Antibody Fv variants against a YHS domain-containing protein

The target is a YHS domain-containing protein from Verrucomicrobiota, and the sequence used here may be one domain of it. The site is made mostly of loops, with a helical stretch along one side.

Target sequence: MKRNTFFRGLAASIASLILASCAATAPGVKPYPSDKCIVTGNKLGSMGPPVTKVYQGQEVKFCCQPCANKFDANPEKYLSKLN

Starting Fv sequence: VH: EVQLVQSGAEVKKPGSSVKVSCKASGGTFDNYIFSWVRQAPGQGLEWMGGIYPILGTTNYAQKFQGRVTITADESTSTAYMELSSLRSEDTAVYYCARLYVGPDDDKSPYVSWGQGTLVTVSS VL: NFMLTQPHSVSESPGKTVTISCTRSSGSIGSNYVYWYQQRPGSAPTTVIYRASNRPSGVPDRFSGSIDSSSNSASLTISGLKTEDEADYYCQSSDFNRFIMVFGGGTKLTVL

Predicted complex (target, then binder):
Amino acid sequence: MKRNTFFRGLAASIASLILASCAATAPGVKPYPSDKCIVTGNKLGSMGPPVTKVYQGQEVKFCCQPCANKFDANPEKYLSKLN
Amino acid sequence: EVQLVQSGAEVKKPGSSVKVSCKASGGTFDNYIFSWVRQAPGQGLEWMGGIYPILGTTNYAQKFQGRVTITADESTSTAYMELSSLRSEDTAVYYCARLYVGPDDDKSPYVSWGQGTLVTVSS
Amino acid sequence: NFMLTQPHSVSESPGKTVTISCTRSSGSIGSNYVYWYQQRPGSAPTTVIYRASNRPSGVPDRFSGSIDSSSNSASLTISGLKTEDEADYYCQSSDFNRFIMVFGGGTKLTVL
């Protein structure tokens, strides 16, 4: 599993490389690590501006609102794709 | 390189139904959104509805709600449009069209069109 | 839902430039991608512009698309007009969040 220390180190390393992704997200929220929709795998932007939400401190991105709706119905199904 | 081949022309009586097929060759079926668009003689393009098979999402233009059913069969790479309770004003060329929305950055993300299917409704 | 309005017809001489407008009735023209289709008599439409300003492979660079937020419109511009450009042109916008597609009424281009 690819180690993403950004989440674990966020509180302890506010001055560290957590800010290396300074364009992305609010403090304390783990940025989304992909340019693909978590539900379909479509390239973000293929269907217009991506939909973004935060689930349990994790930013998640979708190609469209119907994909975000599918995620809401079963978040854990899709979150496993992040690791 | 991807082709959309539609079923042949049909002549129908008022009150009957028609089902038009659209077979896609090439590409992964789940990476596309399919739309049905019709064109009456001398008229413009009119969206009837569409299907996004990977999400199981369908939607129809309000004008056709209740009369149109759009389906897809991944195993045959075929989309279908069925229009019921036909009237003479349903005489038109019916097109399928599809848009690539998949993960591949270098695929053309533009609409491809089938050849059209003439449906004539007359008594 | 929104509507897309196009002029019914435009005409221009060979070698000149024409612009076909596509005005959105509600919501921003920039909220959804705009596509342009060319349709010659007796033929299926073909795409000449996708995602507001991009050309598919094989479409000449004299075809261009643009967005003007101040007039809430998209435009198709064809420079160096050729007689083969005589066709009907449709704009179309897709709202994939509501899964709705809207076509403009079409514009007949005559090359005189």

Structures and changes in binding all come from computational prediction, and none is measured in the lab. HC and LC mark the antibody's heavy and light chains, and residues without a chain label belong to the target. Numbering runs sequentially along each chain and follows no antibody scheme.

In the starting model, target Met47 is surrounded by HC Tyr52, HC Val101, LC Tyr33 and LC Phe96. Nearby, HC Ile54 and HC Leu55 rest on Thr40, and the leucine also reaches the helix at Pro66, Cys67 and Lys70. HC Pro103 lies against Lys36, while HC Asp105 forms a salt bridge with Lys43 and sits near the like charge of Asp35. Each step is made from, and compared with, the parent sequence, meaning the best design up to that point.

Step 1. HC Gly102Pro replaces a CDR-H3 glycine that only grazes Asn42 and Lys43. Predicted affinity is lower, and the parent sequence stands. The variant has no reliable pose from which to read contacts. Proline restricts the backbone and removes an amide hydrogen, so the loop may need a shape or a close approach that glycine allows.

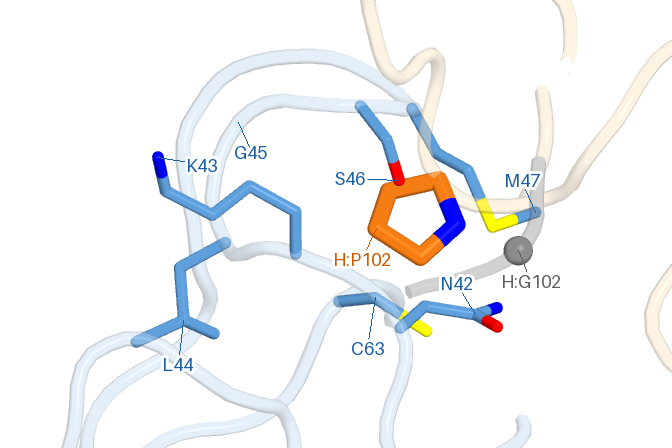
HC Gly102Pro, overlaid on the parent pose near Asn42 and Lys43, with the old residue in gray, the new one in orange and target residues in blue. Each close-up shows one of several predicted models, with close polar atoms joined by dashes; the text follows the consensus of the predictions, so the two can differ.

Step 2. HC Leu55Tyr changes the CDR-H2 leucine that sits against Thr40, Pro66, Cys67 and Lys70. The result is much lower predicted affinity, so the swap is dropped. The antibody can no longer be placed with confidence. One plausible reading is that a long, rigid phenol fits poorly between loop and helix, where the smaller, branched leucine reaches both.

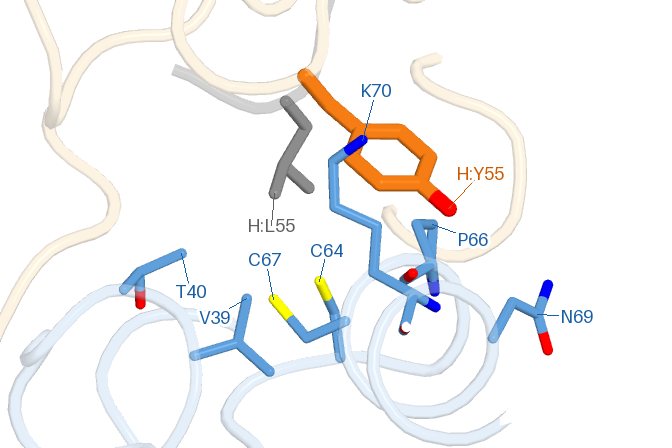
HC Leu55Tyr, overlaid on the parent pose among Thr40, Pro66, Cys67 and Lys70.

Step 3. HC Val101Thr alters a CDR-H3 residue that touches Met47 and hydrogen-bonds through its backbone to Asn42. Predicted affinity is essentially unchanged, and valine stays. Threonine makes the same contacts. It has nearly the shape of valine, with a hydroxyl in place of one methyl, which probably explains why it is tolerated.

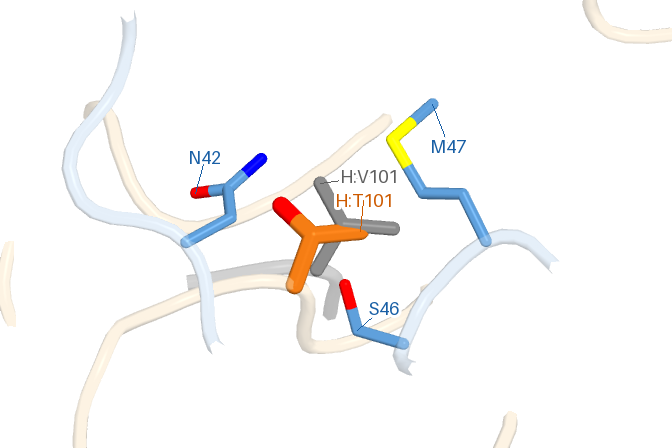
HC Val101Thr beside Asn42, Ser46 and Met47.

Step 4. HC Asn31Asp puts a negative charge at a CDR-H1 position with no consistent target contact. Predicted affinity is higher, and the swap joins the parent sequence. The aspartate makes no consistent contact either, although nearby HC Ile33 now meets Met47. A small adjustment of the loop or a longer-range attraction to the site's lysines could contribute, but the contacts do not settle the cause.

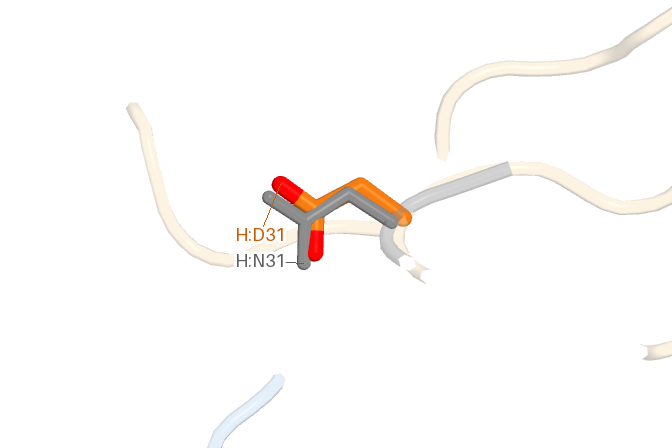
HC Asn31Asp, with no target residue near enough to be drawn.

Step 5. HC Leu55Phe sets an aromatic ring where leucine spans Thr40 and the helix residues Pro66, Cys67 and Lys70. This variant comes out far lower in predicted affinity and is set aside. Its pose is uncertain. Since phenylalanine lacks the hydroxyl of tyrosine and fares similarly, the bulk or flatness of the ring is the likelier problem in both.

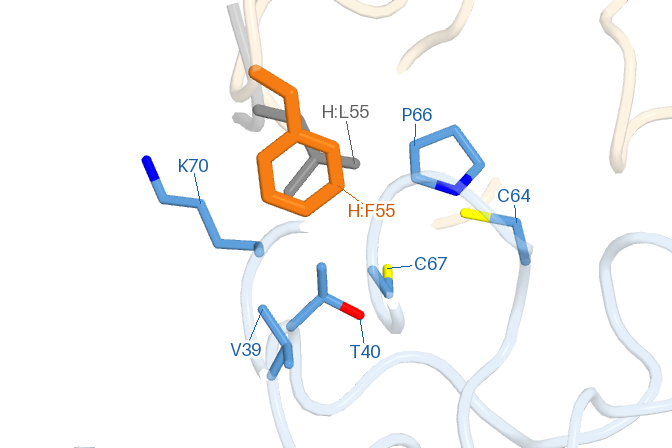
HC Leu55Phe with Thr40, Pro66, Cys67 and Lys70.

Step 6. HC Tyr52Asp removes a CDR-H2 ring that leans on Met47 and hydrogen-bonds to Asn42. Predicted affinity is much lower, and the parent sequence keeps its tyrosine. No dependable pose emerges. Aspartate is short and costly to strip of water, so it probably makes a poor neighbour for the nonpolar methionine side chain.

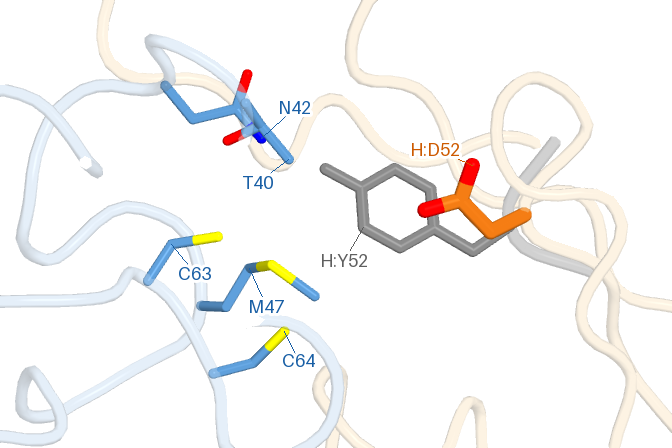
HC Tyr52Asp, overlaid on the parent pose near Thr40, Asn42 and Met47.

Step 7. HC Leu55Asp + LC Asn97Tyr changes both chains. The leucine contacts Thr40, Pro66, Cys67 and Lys70, while the CDR-L3 asparagine lies against Gln65 and hydrogen-bonds to its backbone. Together the swaps give lower predicted affinity, and neither is kept. The modelled placement is too uncertain to interpret. Loss of nonpolar surface on the heavy chain, loss of the amide's hydrogen bond on the light chain, or both could be responsible.

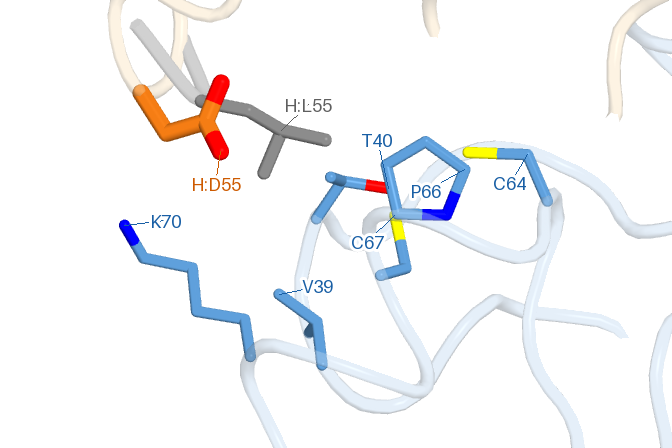
HC Leu55Asp, overlaid on the parent pose beside Thr40, Pro66, Cys67 and Lys70.

Step 8. HC Gly102Leu + LC Asn97Met replaces the glycine that skims Asn42 and Lys43, along with the asparagine bonded to the Gln65 backbone. Predicted affinity is far lower, leaving the parent sequence as it is. Again there is no trustworthy pose. Leucine may crowd CDR-H3, and methionine cannot donate a side-chain hydrogen bond as asparagine does, but their separate costs are unknown.

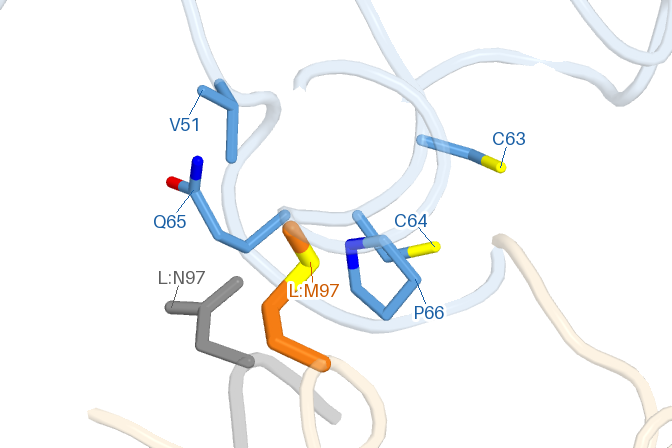
LC Asn97Met, overlaid on the parent pose near Cys64, Gln65 and Pro66.

Step 9. LC Phe96Leu trades the CDR-L3 ring that rests on Met47 for a smaller aliphatic group. Much lower predicted affinity follows, and phenylalanine is retained. The variant does not settle into a clear pose. Methionine often packs well against aromatic faces, which suggests that nonpolar character alone is not enough here.

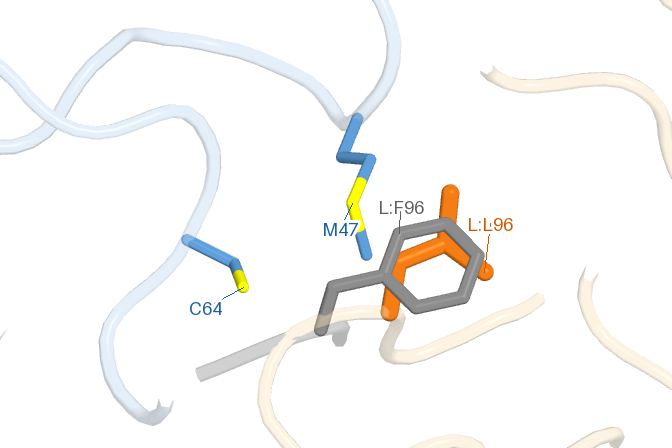
LC Phe96Leu next to Met47 and Cys64.

Step 10. HC Thr57Leu lengthens a CDR-H2 side chain that only just reaches Pro66. Predicted affinity is higher, so the swap is carried forward alongside HC Asn31Asp. Leucine now sits against Pro66, while the contact between HC Ile33 and Met47 drops out. The likely benefit is better coverage of the proline ring, a nonpolar surface suited to a hydrocarbon partner.

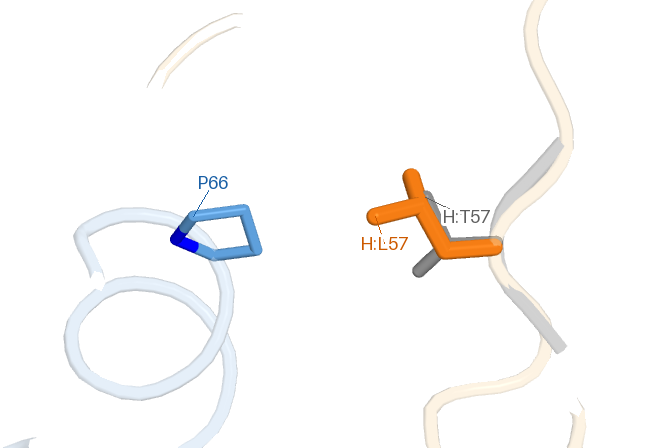
HC Thr57Leu beside Pro66, with the parent antibody overlaid on the variant's pose.

Step 11. HC Tyr52Met + LC Met101Ser replaces the tyrosine that touches Met47 and bonds to Asn42, together with a CDR-L3 methionine that has no regular target contact. Predicted affinity is much higher, and both swaps enter the parent sequence. HC Met52 keeps the Met47 contact without the hydrogen bond, and LC Ser101 makes no regular contact. HC Ile33 returns to Met47. HC Val101 exchanges its backbone bond to Asn42 for a backbone-to-backbone bond with Lys43 and now packs against Asn42, while LC Arg51 loses its bond to the Ser46 backbone. A flexible methionine may let the loops seat better around Met47, or the small serine may make room within the antibody. Neither swap is tested alone, so the gain belongs to the pair.

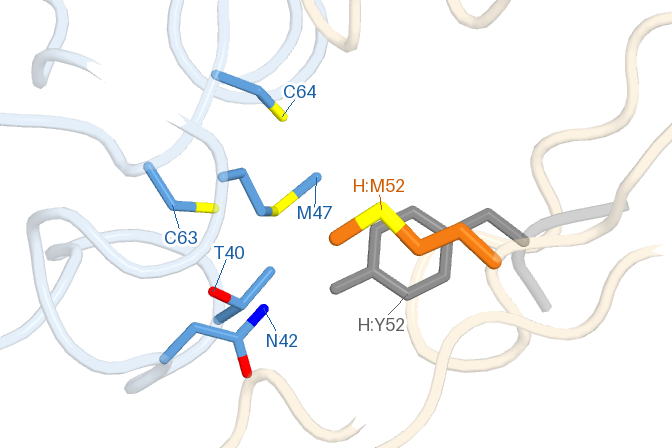
HC Tyr52Met with Thr40, Asn42 and Met47.

Step 12. HC Val101Trp enlarges a residue that now touches Asn42, Ser46 and Met47 and makes backbone hydrogen bonds with Lys43 and Ser46. With far lower predicted affinity, the variant is discarded. Tryptophan reaches Met47, Cys63, Cys64 and Cys67, its backbone bonds to Asn42 instead, and the antibody shifts. HC Leu55 gains a backbone bond to Lys70 and HC Asp105 a salt bridge with Lys36, but HC Met52 leaves Met47, HC Leu55 leaves Thr40 and HC Pro103 leaves Lys36. The indole seems to find room at the expense of the surrounding fit.

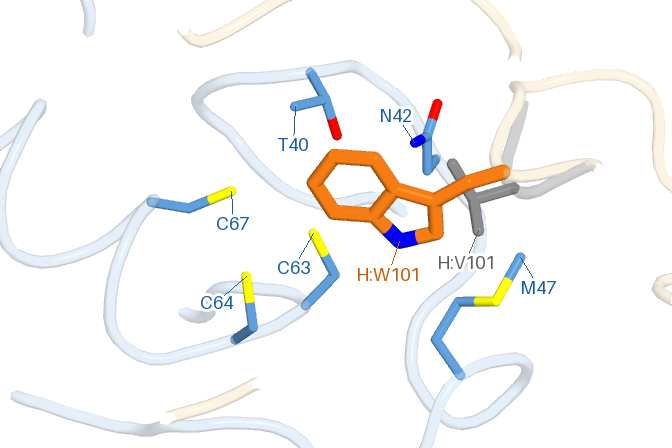
HC Val101Trp near Asn42, Met47, Cys63, Cys64 and Cys67, with the parent antibody overlaid on the variant's pose.

Step 13. HC Leu55Tyr + LC Tyr33Gln changes the leucine between Thr40 and the helix, and a CDR-L1 tyrosine that covers Gly48 and bonds to the Gly45 backbone. Predicted affinity is much lower, and neither swap goes forward. HC Tyr55 touches the same residues as leucine, but in a displaced pose, and LC Gln33 keeps Gly48 without the Gly45 bond. HC Ile33 and HC Met52 come off Met47, and HC Ile54 comes off Thr40. New contacts with Pro66, Lys70 and Gly41 apparently do not compensate. Step 2 suggests that the heavy-chain swap contributes, though the glutamine may also carry a cost.

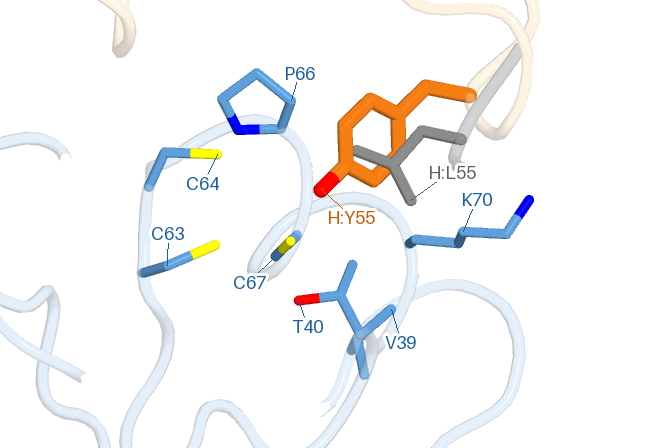
HC Leu55Tyr among Thr40, Pro66, Cys67 and Lys70.

Step 14. HC Val101Thr + LC Tyr33His alters the valine lying against Asn42, Ser46 and Met47 and the tyrosine at Gly45 and Gly48. The pair has lower predicted affinity, so the parent sequence holds. Histidine preserves both tyrosine contacts. Threonine keeps Ser46 and Met47 and hydrogen-bonds to Asn42, but lacks the backbone bond with Lys43. That bond is absent from the parent sequence of step 3, so threonine could be harmless there and costly here. The smaller histidine ring could equally be responsible.

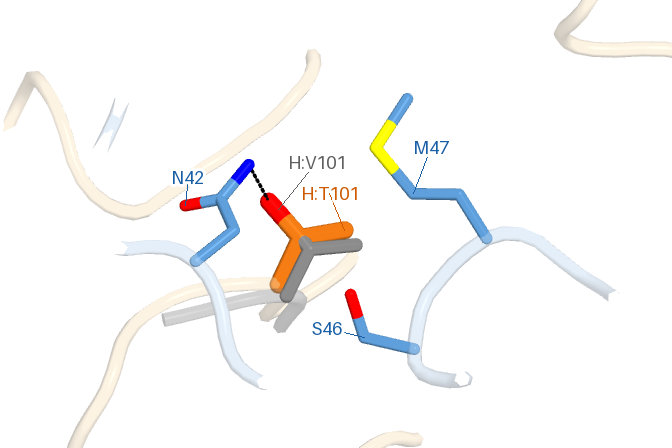
HC Val101Thr with Asn42, Ser46 and Met47.

Step 15. HC Leu55Trp places the largest aromatic side chain where leucine meets Thr40, Pro66, Cys67 and Lys70. Predicted affinity is far lower, and leucine remains. The pose moves, with tryptophan touching only Pro66 and Lys70. It appears too large to sit between loop and helix, in line with the other rings tried here.

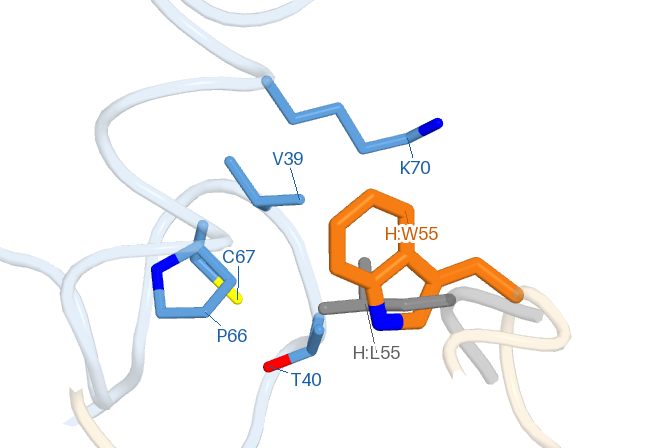
HC Leu55Trp shown with Thr40, Pro66, Cys67 and Lys70.

Step 16. HC Val101Phe puts a ring in place of the valine that contacts Asn42, Ser46 and Met47 and pairs with the Lys43 backbone. The swap yields lower predicted affinity and is not adopted. Phenylalanine touches Thr40 and Met47 in a shifted pose, without the valine's backbone bonds. Contacts appear elsewhere with Gly41, Lys36 and Ser46, but HC Ile33 and HC Met52 lose Met47, and HC Leu55 loses Thr40. As with tryptophan, added bulk probably pushes neighbouring residues off their partners.

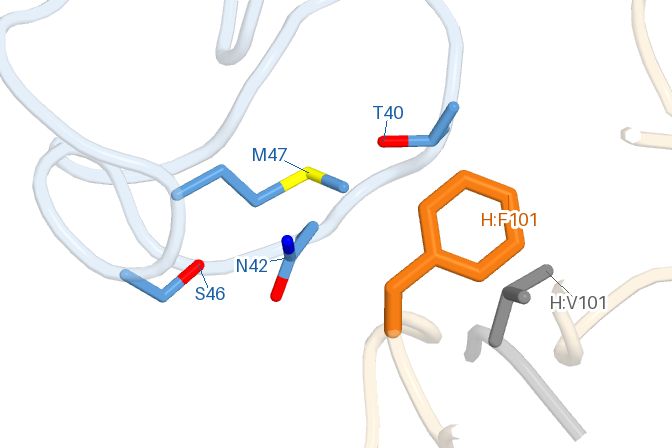
HC Val101Phe near Thr40, Asn42, Ser46 and Met47.

Step 17. LC Phe96Val shortens the aromatic side chain that lies against Met47. Predicted affinity is lower, and the ring stays. Valine still reaches Met47, and LC Tyr33 gains packing against Gly45 and Met47, but LC Asn97 loses its bond to the Gln65 backbone. Phenylalanine may both cover the methionine and help position CDR-L3. The drop is smaller than with leucine in step 9, but the parent sequences differ, so the two swaps cannot be ranked directly.

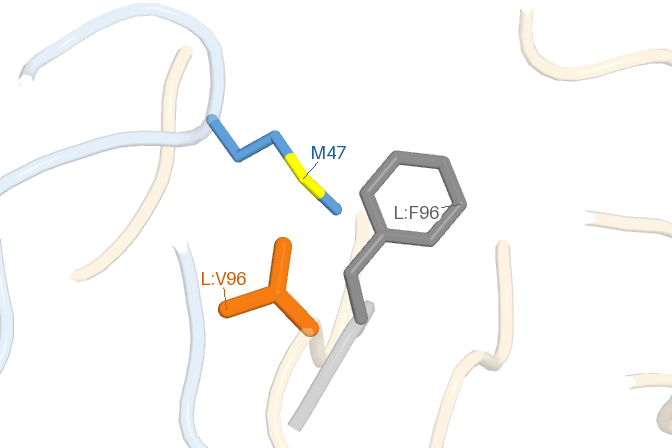
LC Phe96Val beside Met47.

Step 18. HC Val101Leu adds one carbon to the residue that touches Asn42, Ser46 and Met47 and bonds through its backbone to Lys43 and Ser46. Predicted affinity comes out lower, and valine is kept. Leucine retains the packing and the Lys43 bond but not the Ser46 bond. LC Tyr33 gains contact with Met47 as HC Ile33 loses it. Even a modest change in length and branching seems to disturb this closely fitted position.

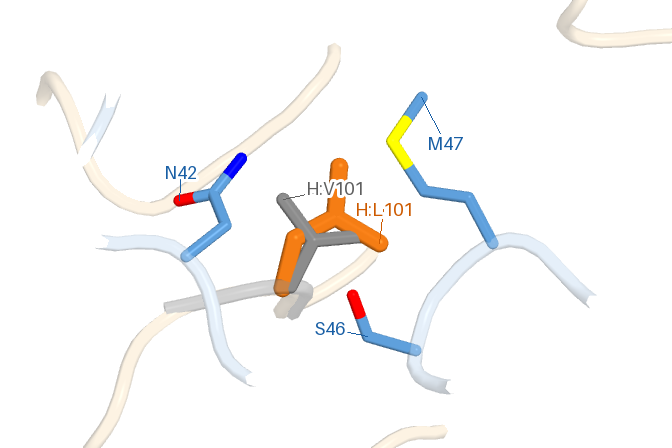
HC Val101Leu alongside Asn42, Ser46 and Met47.

The best design overall is the one from step 11, carrying HC Asn31Asp + HC Tyr52Met + HC Thr57Leu + LC Met101Ser. Its predicted affinity is much higher than that of the starting Fv, and its interface is modelled with confidence.

Final Fv sequence: VH: EVQLVQSGAEVKKPGSSVKVSCKASGGTFDDYIFSWVRQAPGQGLEWMGGIMPILGLTNYAQKFQGRVTITADESTSTAYMELSSLRSEDTAVYYCARLYVGPDDDKSPYVSWGQGTLVTVSS VL: NFMLTQPHSVSESPGKTVTISCTRSSGSIGSNYVYWYQQRPGSAPTTVIYRASNRPSGVPDRFSGSIDSSSNSASLTISGLKTEDEADYYCQSSDFNRFISVFGGGTKLTVL

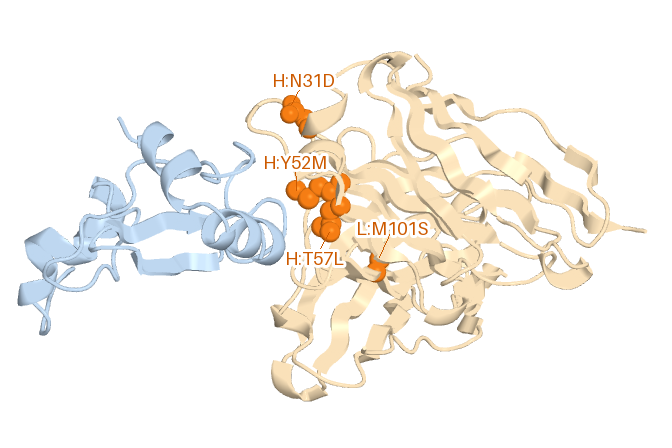
The whole final complex, with the target in pale blue, the antibody in pale orange and the side chains that differ from the start as orange spheres.

The predictions favor a nonpolar enclosure for target Met47, built from HC Ile33, HC Met52, HC Val101 and LC Phe96. LC position 96 does best with its aromatic ring, and HC position 101 with a small, beta-branched residue whose backbone can bond to Lys43 and Ser46. Methionine is favored at HC position 52, at least when paired with LC Ser101. On the helix side, the preference is for leucine at HC position 55, bridging to Thr40, and another at HC position 57 to cover Pro66. HC Asp31 is favored for reasons the contacts leave open.

Around this core, the best model keeps LC Tyr33 and LC Asn97 bonded to the target backbone, although both are varied only in paired swaps, and the salt bridge from HC Asp105 to Lys43 is untested. The predictions argue against aromatic rings at HC position 55, side chains larger than valine at HC position 101, aspartate at HC position 52, smaller aliphatic residues at LC position 96, and proline, or possibly any bulky residue, in place of HC Gly102. Above all, they favor keeping the fit around Met47 and Thr40 over reaching for new contacts with larger side chains that move the pose.